# Fitting a nanobody to archaeal ribosomal protein eS17

The surface in question on eS17, an archaeal protein of the small ribosomal subunit, is a short loop and the helices around it. It mixes hydrophobic side chains, including leucine, isoleucine and methionine, with polar and charged ones. The binder is a 126-residue nanobody.

Target sequence: MGTVRERAIKRVAYKLVKQYPDLWTEDFEHNKMILSQIAEIKSKVYRNRIAGYITRLKVRERQGTLV

Starting nanobody: QVQLVESGGGLVQAGDSLRLSCAASGRTSGILNLGWFRQALGKEREFVAVIDLVKRKTYYTDSVKGRFTISRDNAKNTVYLQMNSLKPEDTAVYYCARSLKLIKSLRGLDGVMDYWGQGTQVTVSS

Predicted structure:
């Protein structure tokens, strides 16, 4: 079980990957740049954690563990 | 890493319709915009239609608005240009292109593109 903030980060990341299925890559810096263009997140720490989770989702997608 | 191949060009008469296709192979993720450009003999290449995938907006050059429609299939490997009510002035080599860069301006849009197809000729006779 994750913390409340961890669950929120995962929920936002899942939503963004589904909403914009083509934009994300396995490159954290790319995903961070894209996230800053489509979402207004004031906390850099929070934004970076969302981008990090999006990156992990894309890696897992290539490995066949997530659709 | 990305190869783009256009098809569907040809010789048609004014008023006809034509549908161009652009098949992509290789990397299909991380593309931020895609579109069609054209170059008439002796002229500079100009943008025709572009999809900004980040902003979810589509842009057309003024001379084709209402006549041309850019689209892509659900597989996202193919981009189309539906060209209706064709005019002799539409005669050109048509290129598809894709970019890993954000669109900041419609000026110099061809300079933003990272990958280009070989082009397909469209000739519209009167």

Every structure and binding verdict here is a computed prediction, not a measurement. Numbering runs sequentially along each chain rather than following an antibody scheme. Mutations are always in the binder, and each trial is built on and compared with the working design, meaning the best one so far.

## CDR1 and its neighbouring loops

Trial 1 is G30I in CDR1. The starting nanobody has no reliable placement on the target, so the glycine has no contacts to assign. My guess from the prediction is that G30I weakens binding. The mutant is not reliably placed either. Glycine allows backbone shapes that a branched isoleucine resists, and the loop may need that freedom.

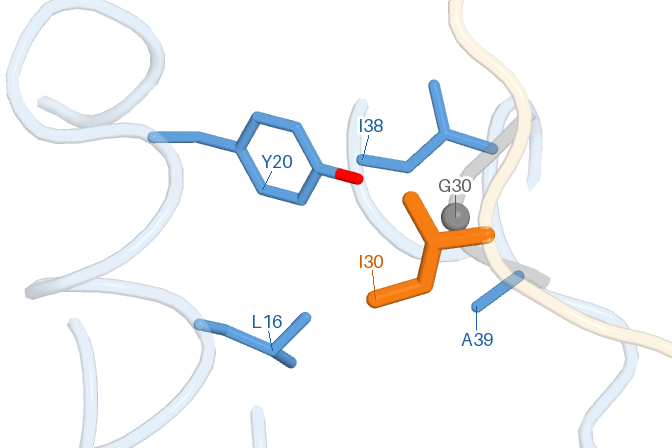
G30I with the old binder overlaid on the new pose, the old residue in gray, the new in orange, and target L16, Y20, I38 and A39 in blue. Here and below, any dashes link polar atoms that lie close in one sampled model; the text counts only contacts that most of the models share.

Trial 2, L32V/V54A, shortens two hydrophobic side chains with no established partners, one in CDR1 and one in CDR2. This variant is predicted to bind less avidly than the working design. Its pose remains uncertain. Lost hydrophobic surface is a plausible cause, but either mutation could be responsible.

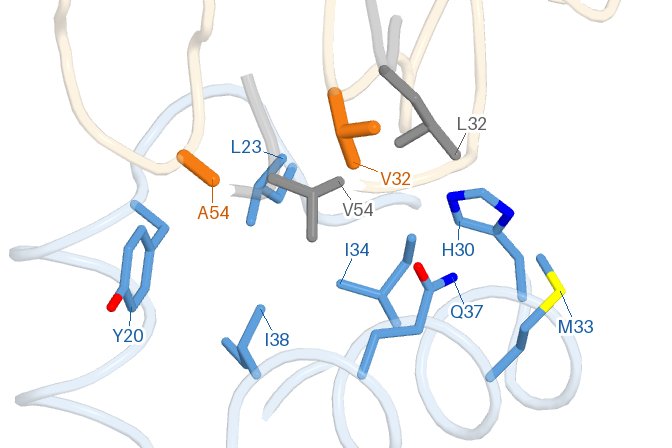
L32V/V54A, with target residues including L23, M33, I34 and I38.

Trial 3 examines V54I/L102S, which enlarges the CDR2 valine and makes a CDR3 leucine small and polar. Neither original residue has dependable contacts. Predicted binding is diminished. No clear pose emerges to show whether the added bulk or the missing leucine is the problem.

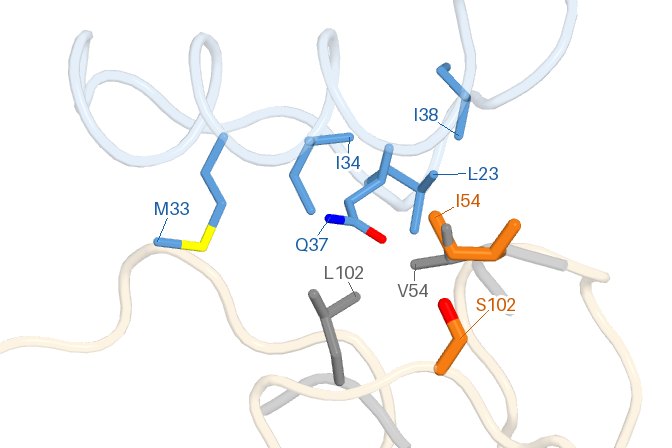
V54I/L102S, with target L23, M33, I34, Q37 and I38.

Trial 4 changes the CDR1 leucine alone, its partners still unresolved, with L32R. We'd expect binding to be weaker than the working design's. The arginine's contacts are unresolved too. Burying a charge is costly, so the result would make sense if this position needs to be hydrophobic.

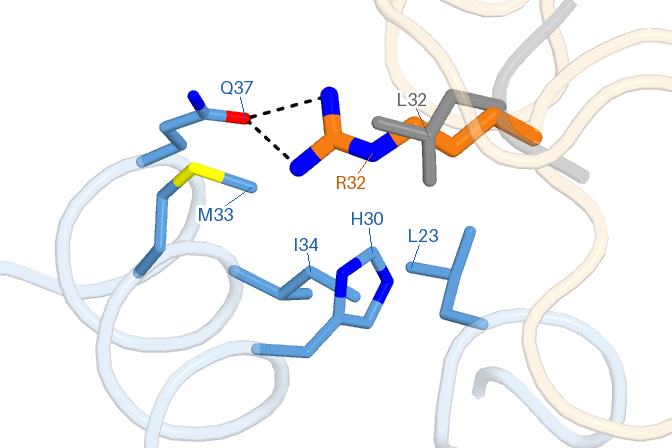
L32R, with target L23, H30, M33, I34 and Q37.

Trial 5, G30N/R56Y, puts an amide in CDR1 and trades a CDR2 charge for an aromatic ring, again without known starting contacts. So modified, the nanobody is predicted to bind less readily. Its placement stays doubtful. Even asparagine, which tolerates some glycine-like backbone shapes, may be too large at 30, although losing the arginine could equally explain it.

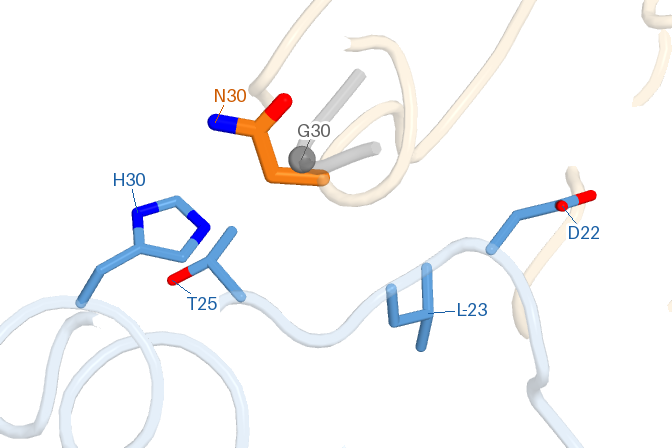
G30N, with target D22, L23, T25 and H30.

Trial 6 is S29T, at a CDR1 serine with no assignable partner. The prediction classes it as affinity-neutral, and the serine stays. Threonine keeps the hydroxyl and adds a methyl group, apparently too modest a change to settle the pose.

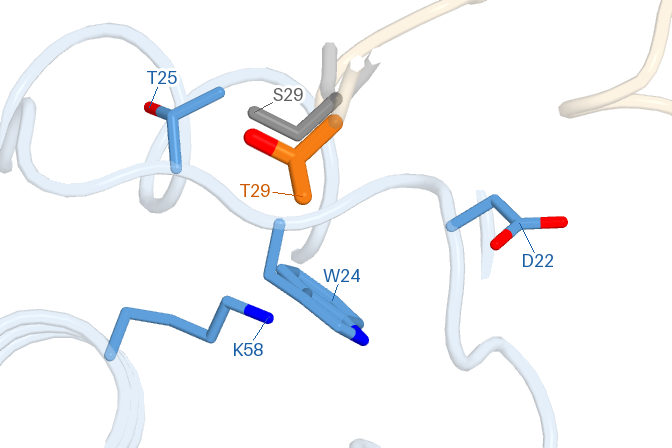
S29T, with target D22, W24, T25 and K58.

Trial 7, R27Q, replaces a CDR1 arginine, whose contacts are also uncertain, with a neutral amide. My reading of the model is that binding is about unchanged, so the mutation is not adopted here. The complex remains poorly defined, and the charge seems to matter little in this background.

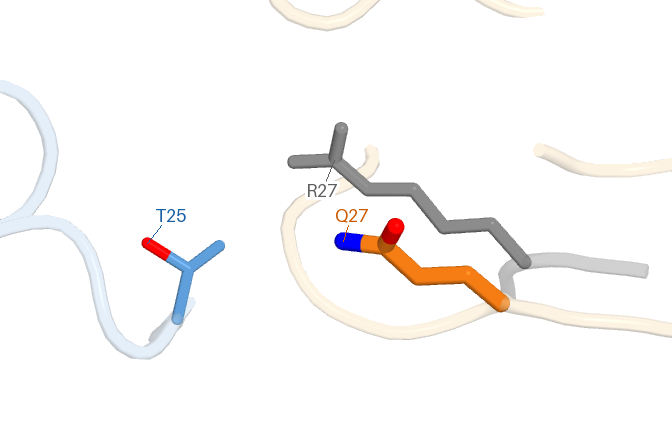
R27Q, with target T25.

## Across the three binding loops

Trial 8 is G111S, giving a small polar side chain to a CDR3 glycine with no known target partner. The variant is expected to bind about as well as the working design and is not kept. There is still no trustworthy pose, but this part of the loop appears to tolerate serine.

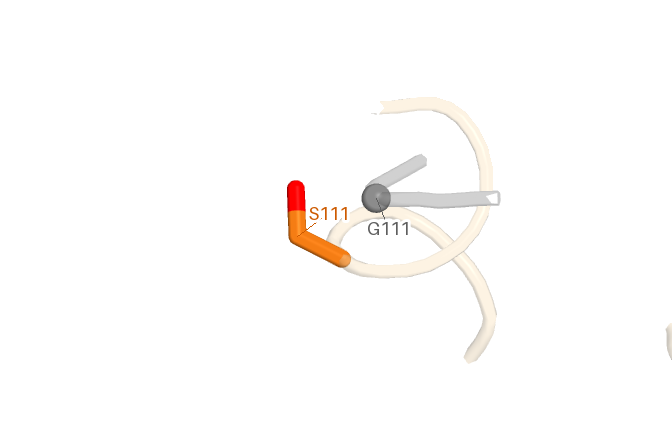
G111S, with no target residue close enough to draw.

Trial 9 looks at L32Y/V54F, putting aromatic rings in place of two aliphatic side chains whose contacts remain undefined. Modelled binding is reduced. The placement is too uncertain to say why. Since shrinking the same pair also loses ground, I suspect that shape matters more here than sheer hydrophobic area.

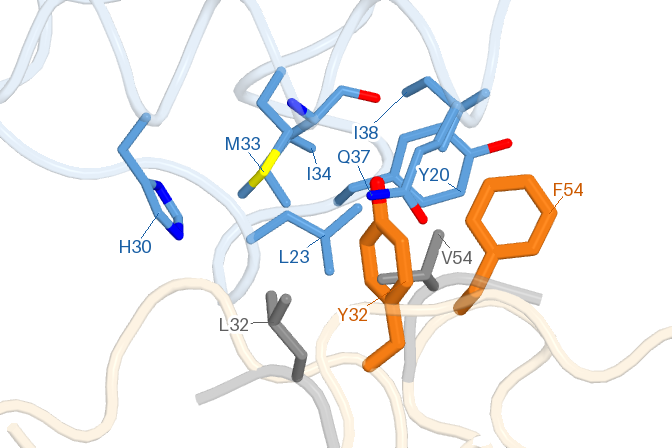
L32Y/V54F, with target residues including Y20, L23, I34 and I38.

Trial 10, G30L/L53Y, adds bulk to CDR1 and CDR2 at two residues without established contacts. For this variant we'd expect weaker binding than the working design's. It does not settle on the target either. Each replacement of G30 has come with a loss, though L53Y could contribute to this one.

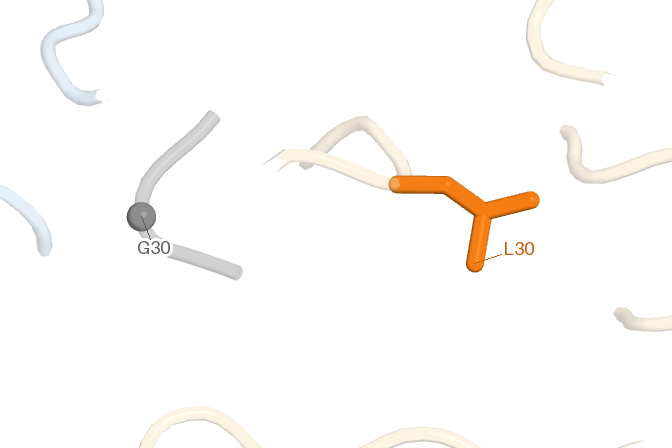
G30L with the old binder overlaid on the new pose and no target residue near enough to draw.

## CDR1 and the target loop

Trial 11 is I31Y, swapping a branched CDR1 residue with no assignable contacts for an aromatic one. With tyrosine there, the nanobody is predicted to bind more readily, and this becomes the working design. The complex now has a credible pose, in which Y31 only grazes target D22 and L23. Such light contact hardly explains the gain. The ring may instead help CDR1 hold a shape that fits the target.

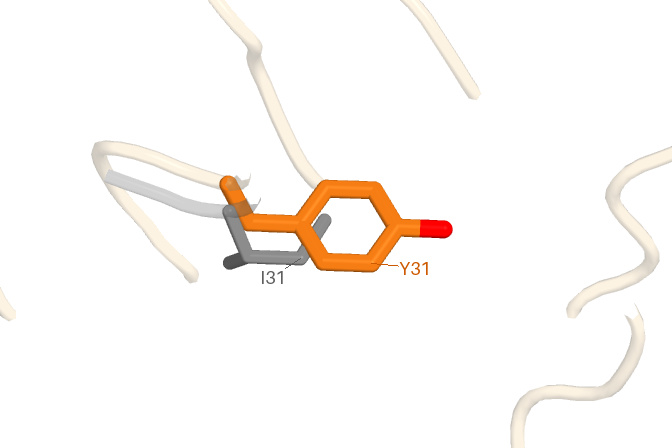
I31Y, with no target residue close enough to draw.

Trial 12 repeats R27Q on the Y31 background, where the arginine brushes target T25. This time it is classed as affinity-enhancing in the prediction, and it is carried forward. Q27 touches T25 just as lightly, while over in CDR3 the binder's L100 gains a backbone hydrogen bond to target Q37. The benefit may therefore come from a shift in how the whole nanobody sits. Set beside trial 7, this shows how a mutation's value can depend on its background.

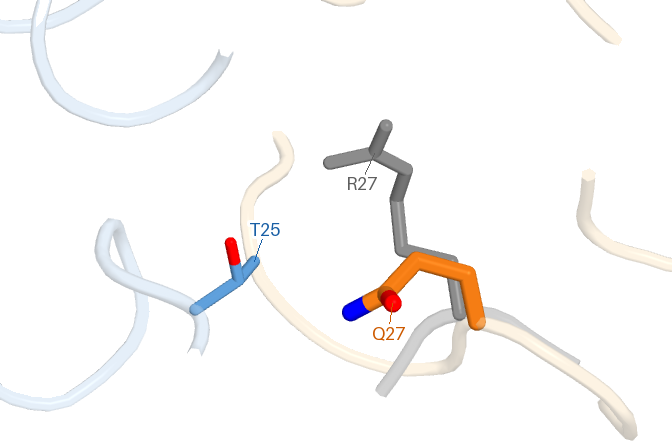
R27Q and target T25, with the old binder overlaid on the new pose.

Trial 13, Q27N, shortens the side chain that skims target T25 by one methylene. Going by the prediction, my guess is that it weakens binding greatly. N27 has no stable target contact, and the bond from binder L100 to target Q37 disappears. Both arginine and glutamine reach T25, so the position may need length, with a neutral tip preferable once Y31 is present.

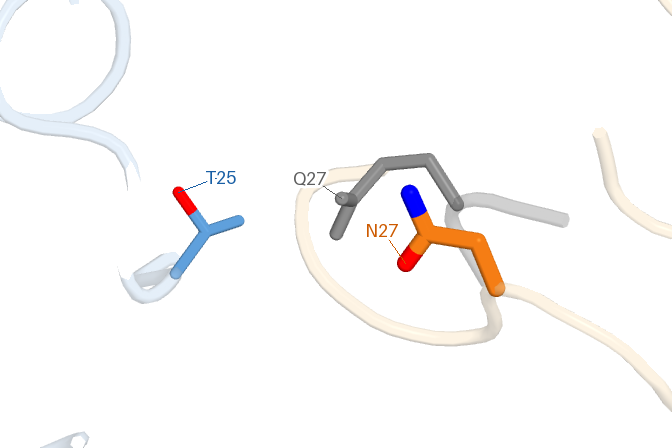
Q27N, with target T25.

Trial 14 combines Y31T/G111S. The tyrosine lightly touches target D22 and L23, while the glycine has no lasting target contact. This variant is predicted to bind far less avidly than the working design. The credible pose is gone. G111S was neutral alone, albeit in an earlier background, so suspicion falls on Y31T. Like the original isoleucine, threonine branches close to the backbone and has no ring.

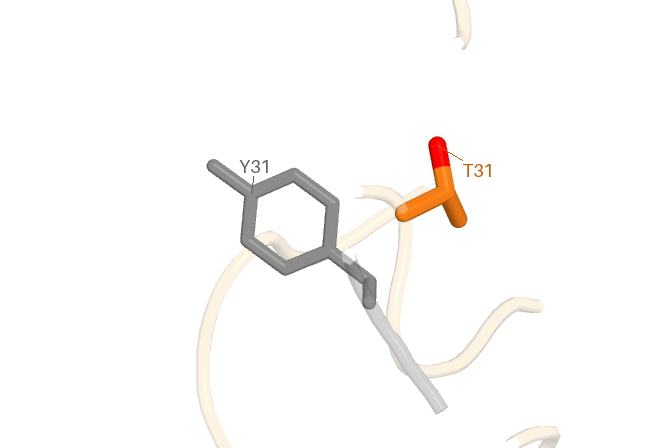
Y31T, with no target residue near enough to show.

## Charged and polar positions in CDR3 and CDR1

Trial 15 examines R107D, a charge reversal at a CDR3 arginine that makes no persistent target contact. Predicted binding is essentially unaffected, and the arginine stays. The aspartate finds no partner either, which probably explains why such a drastic chemical change counts for so little.

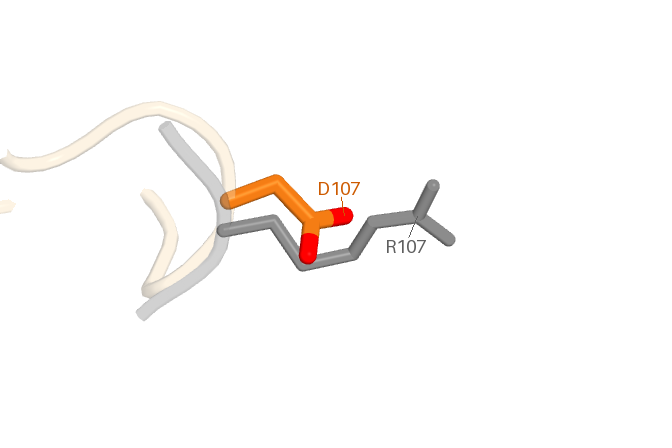
R107D, with no target residue close enough to draw.

Trial 16 is S29E/V112N. The CDR1 serine grazes target D22, W24 and T25, and the CDR3 valine has no regular contact with the target. We'd expect stronger binding than the working design's, and both mutations are carried forward. E29 forms a salt bridge with target K58, while N112 stays out of contact. The longer, acidic side chain reaching a lysine is the likeliest explanation, despite possible repulsion from nearby target E61. Neither mutation is tested alone, however, so the credit belongs to the pair.

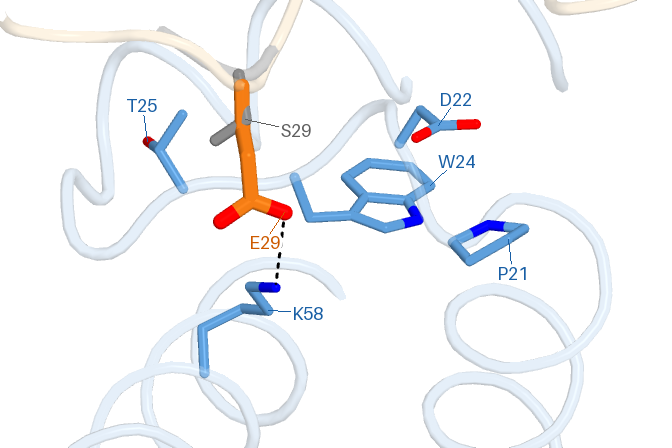
S29E, with target P21, D22, W24, T25 and K58.

## CDR2 and the outer part of CDR3

Trial 17, K57S, removes a long, positive CDR2 side chain that has no consistent target partner. Carrying serine, the nanobody is predicted to bind much as before, and the working design keeps its lysine. S57 also makes no stable contact, suggesting that this position contributes little to the interface.

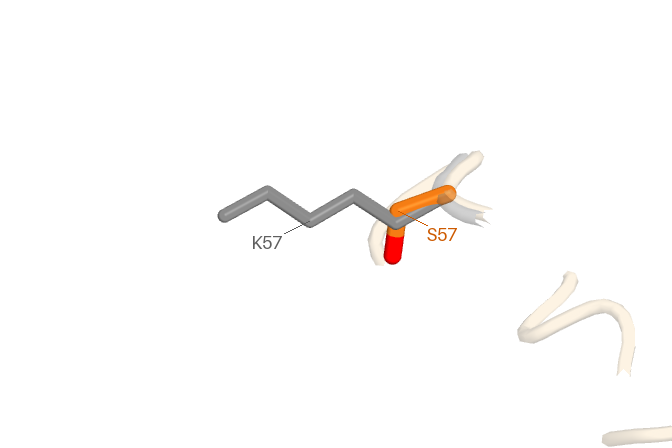
K57S, with no target residue near enough to show.

Trial 18 joins R107D/G111S, at two CDR3 residues that do not steadily engage the target. The computed verdict is affinity-neutral, and neither mutation is kept. The new residues gain no lasting contacts, in keeping with their neutral results when tried separately.

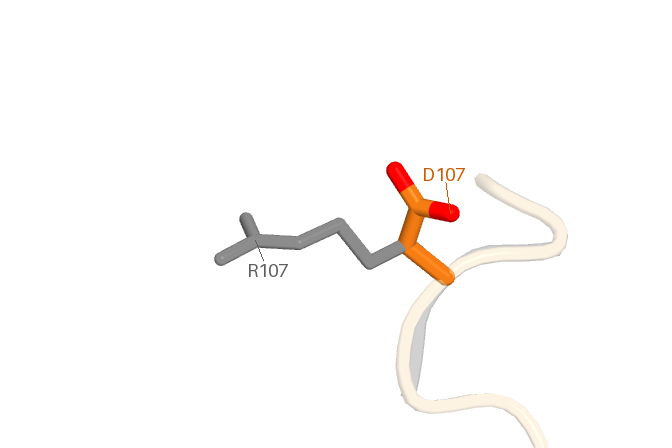
R107D, with no target residue close enough to draw.

Trial 19 is L53W, at a CDR2 leucine that rests against target D22. My guess from the model is that it weakens binding, so the leucine stays. Tryptophan still lies against D22, and the contacts alone do not explain the loss. A large, rigid ring may fit less comfortably here, which would also agree with the loss for G30L/L53Y.

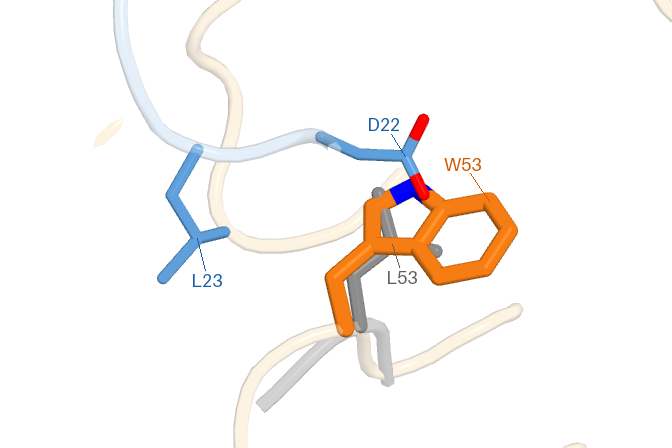
L53W, with target D22 and L23.

## The interface as a whole

The best design is the one from trial 16, carrying R27Q/S29E/I31Y/V112N. It is predicted to bind far better than the starting nanobody, although confidence in its modelled interface is only moderate.

Final nanobody: QVQLVESGGGLVQAGDSLRLSCAASGQTEGYLNLGWFRQALGKEREFVAVIDLVKRKTYYTDSVKGRFTISRDNAKNTVYLQMNSLKPEDTAVYYCARSLKLIKSLRGLDGNMDYWGQGTQVTVSS

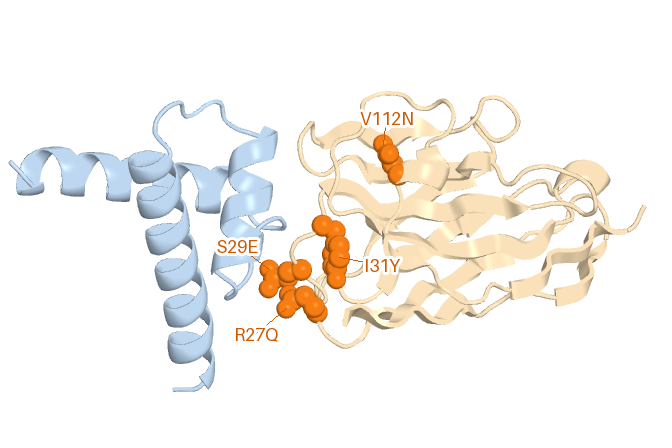
The final complex, with the target in pale blue, the binder in pale orange and the side chains that differ from the start as orange spheres.

The predictions favor a binder that surrounds target D22. Binder G30 makes a backbone-to-backbone hydrogen bond with it, L53 packs against it, and framework residues R72 and K76 form salt bridges to it. The G30 backbone also bonds to target H30, a close approach that may explain the preference for glycine.

Along the target's hydrophobic patch, the predictions favor medium-sized aliphatic side chains. Binder L32 sits against target L23 and I34, binder V54 against target I38, and binder L100 against target M33. Polar contacts complete the site: the backbones of binder L100 and L102 bond to target Q37, binder R56 bonds to the backbone of target Q19, and binder E29 pairs with target K58. Tyrosine at 31 and, alongside it, glutamine at 27 are favored despite their light contacts, probably because they help seat the loops.

The changes to avoid, on these predictions, are a side chain at 30, arginine at 32, a shorter amide at 27, loss of the ring at 31 and a bulky aromatic at 53. Resizing L32 or V54, or replacing R56 or L102, also looks risky, though that evidence comes only from paired mutations. Binder positions 57, 107 and 111 tolerate the substitutions tried but offer no predicted gain.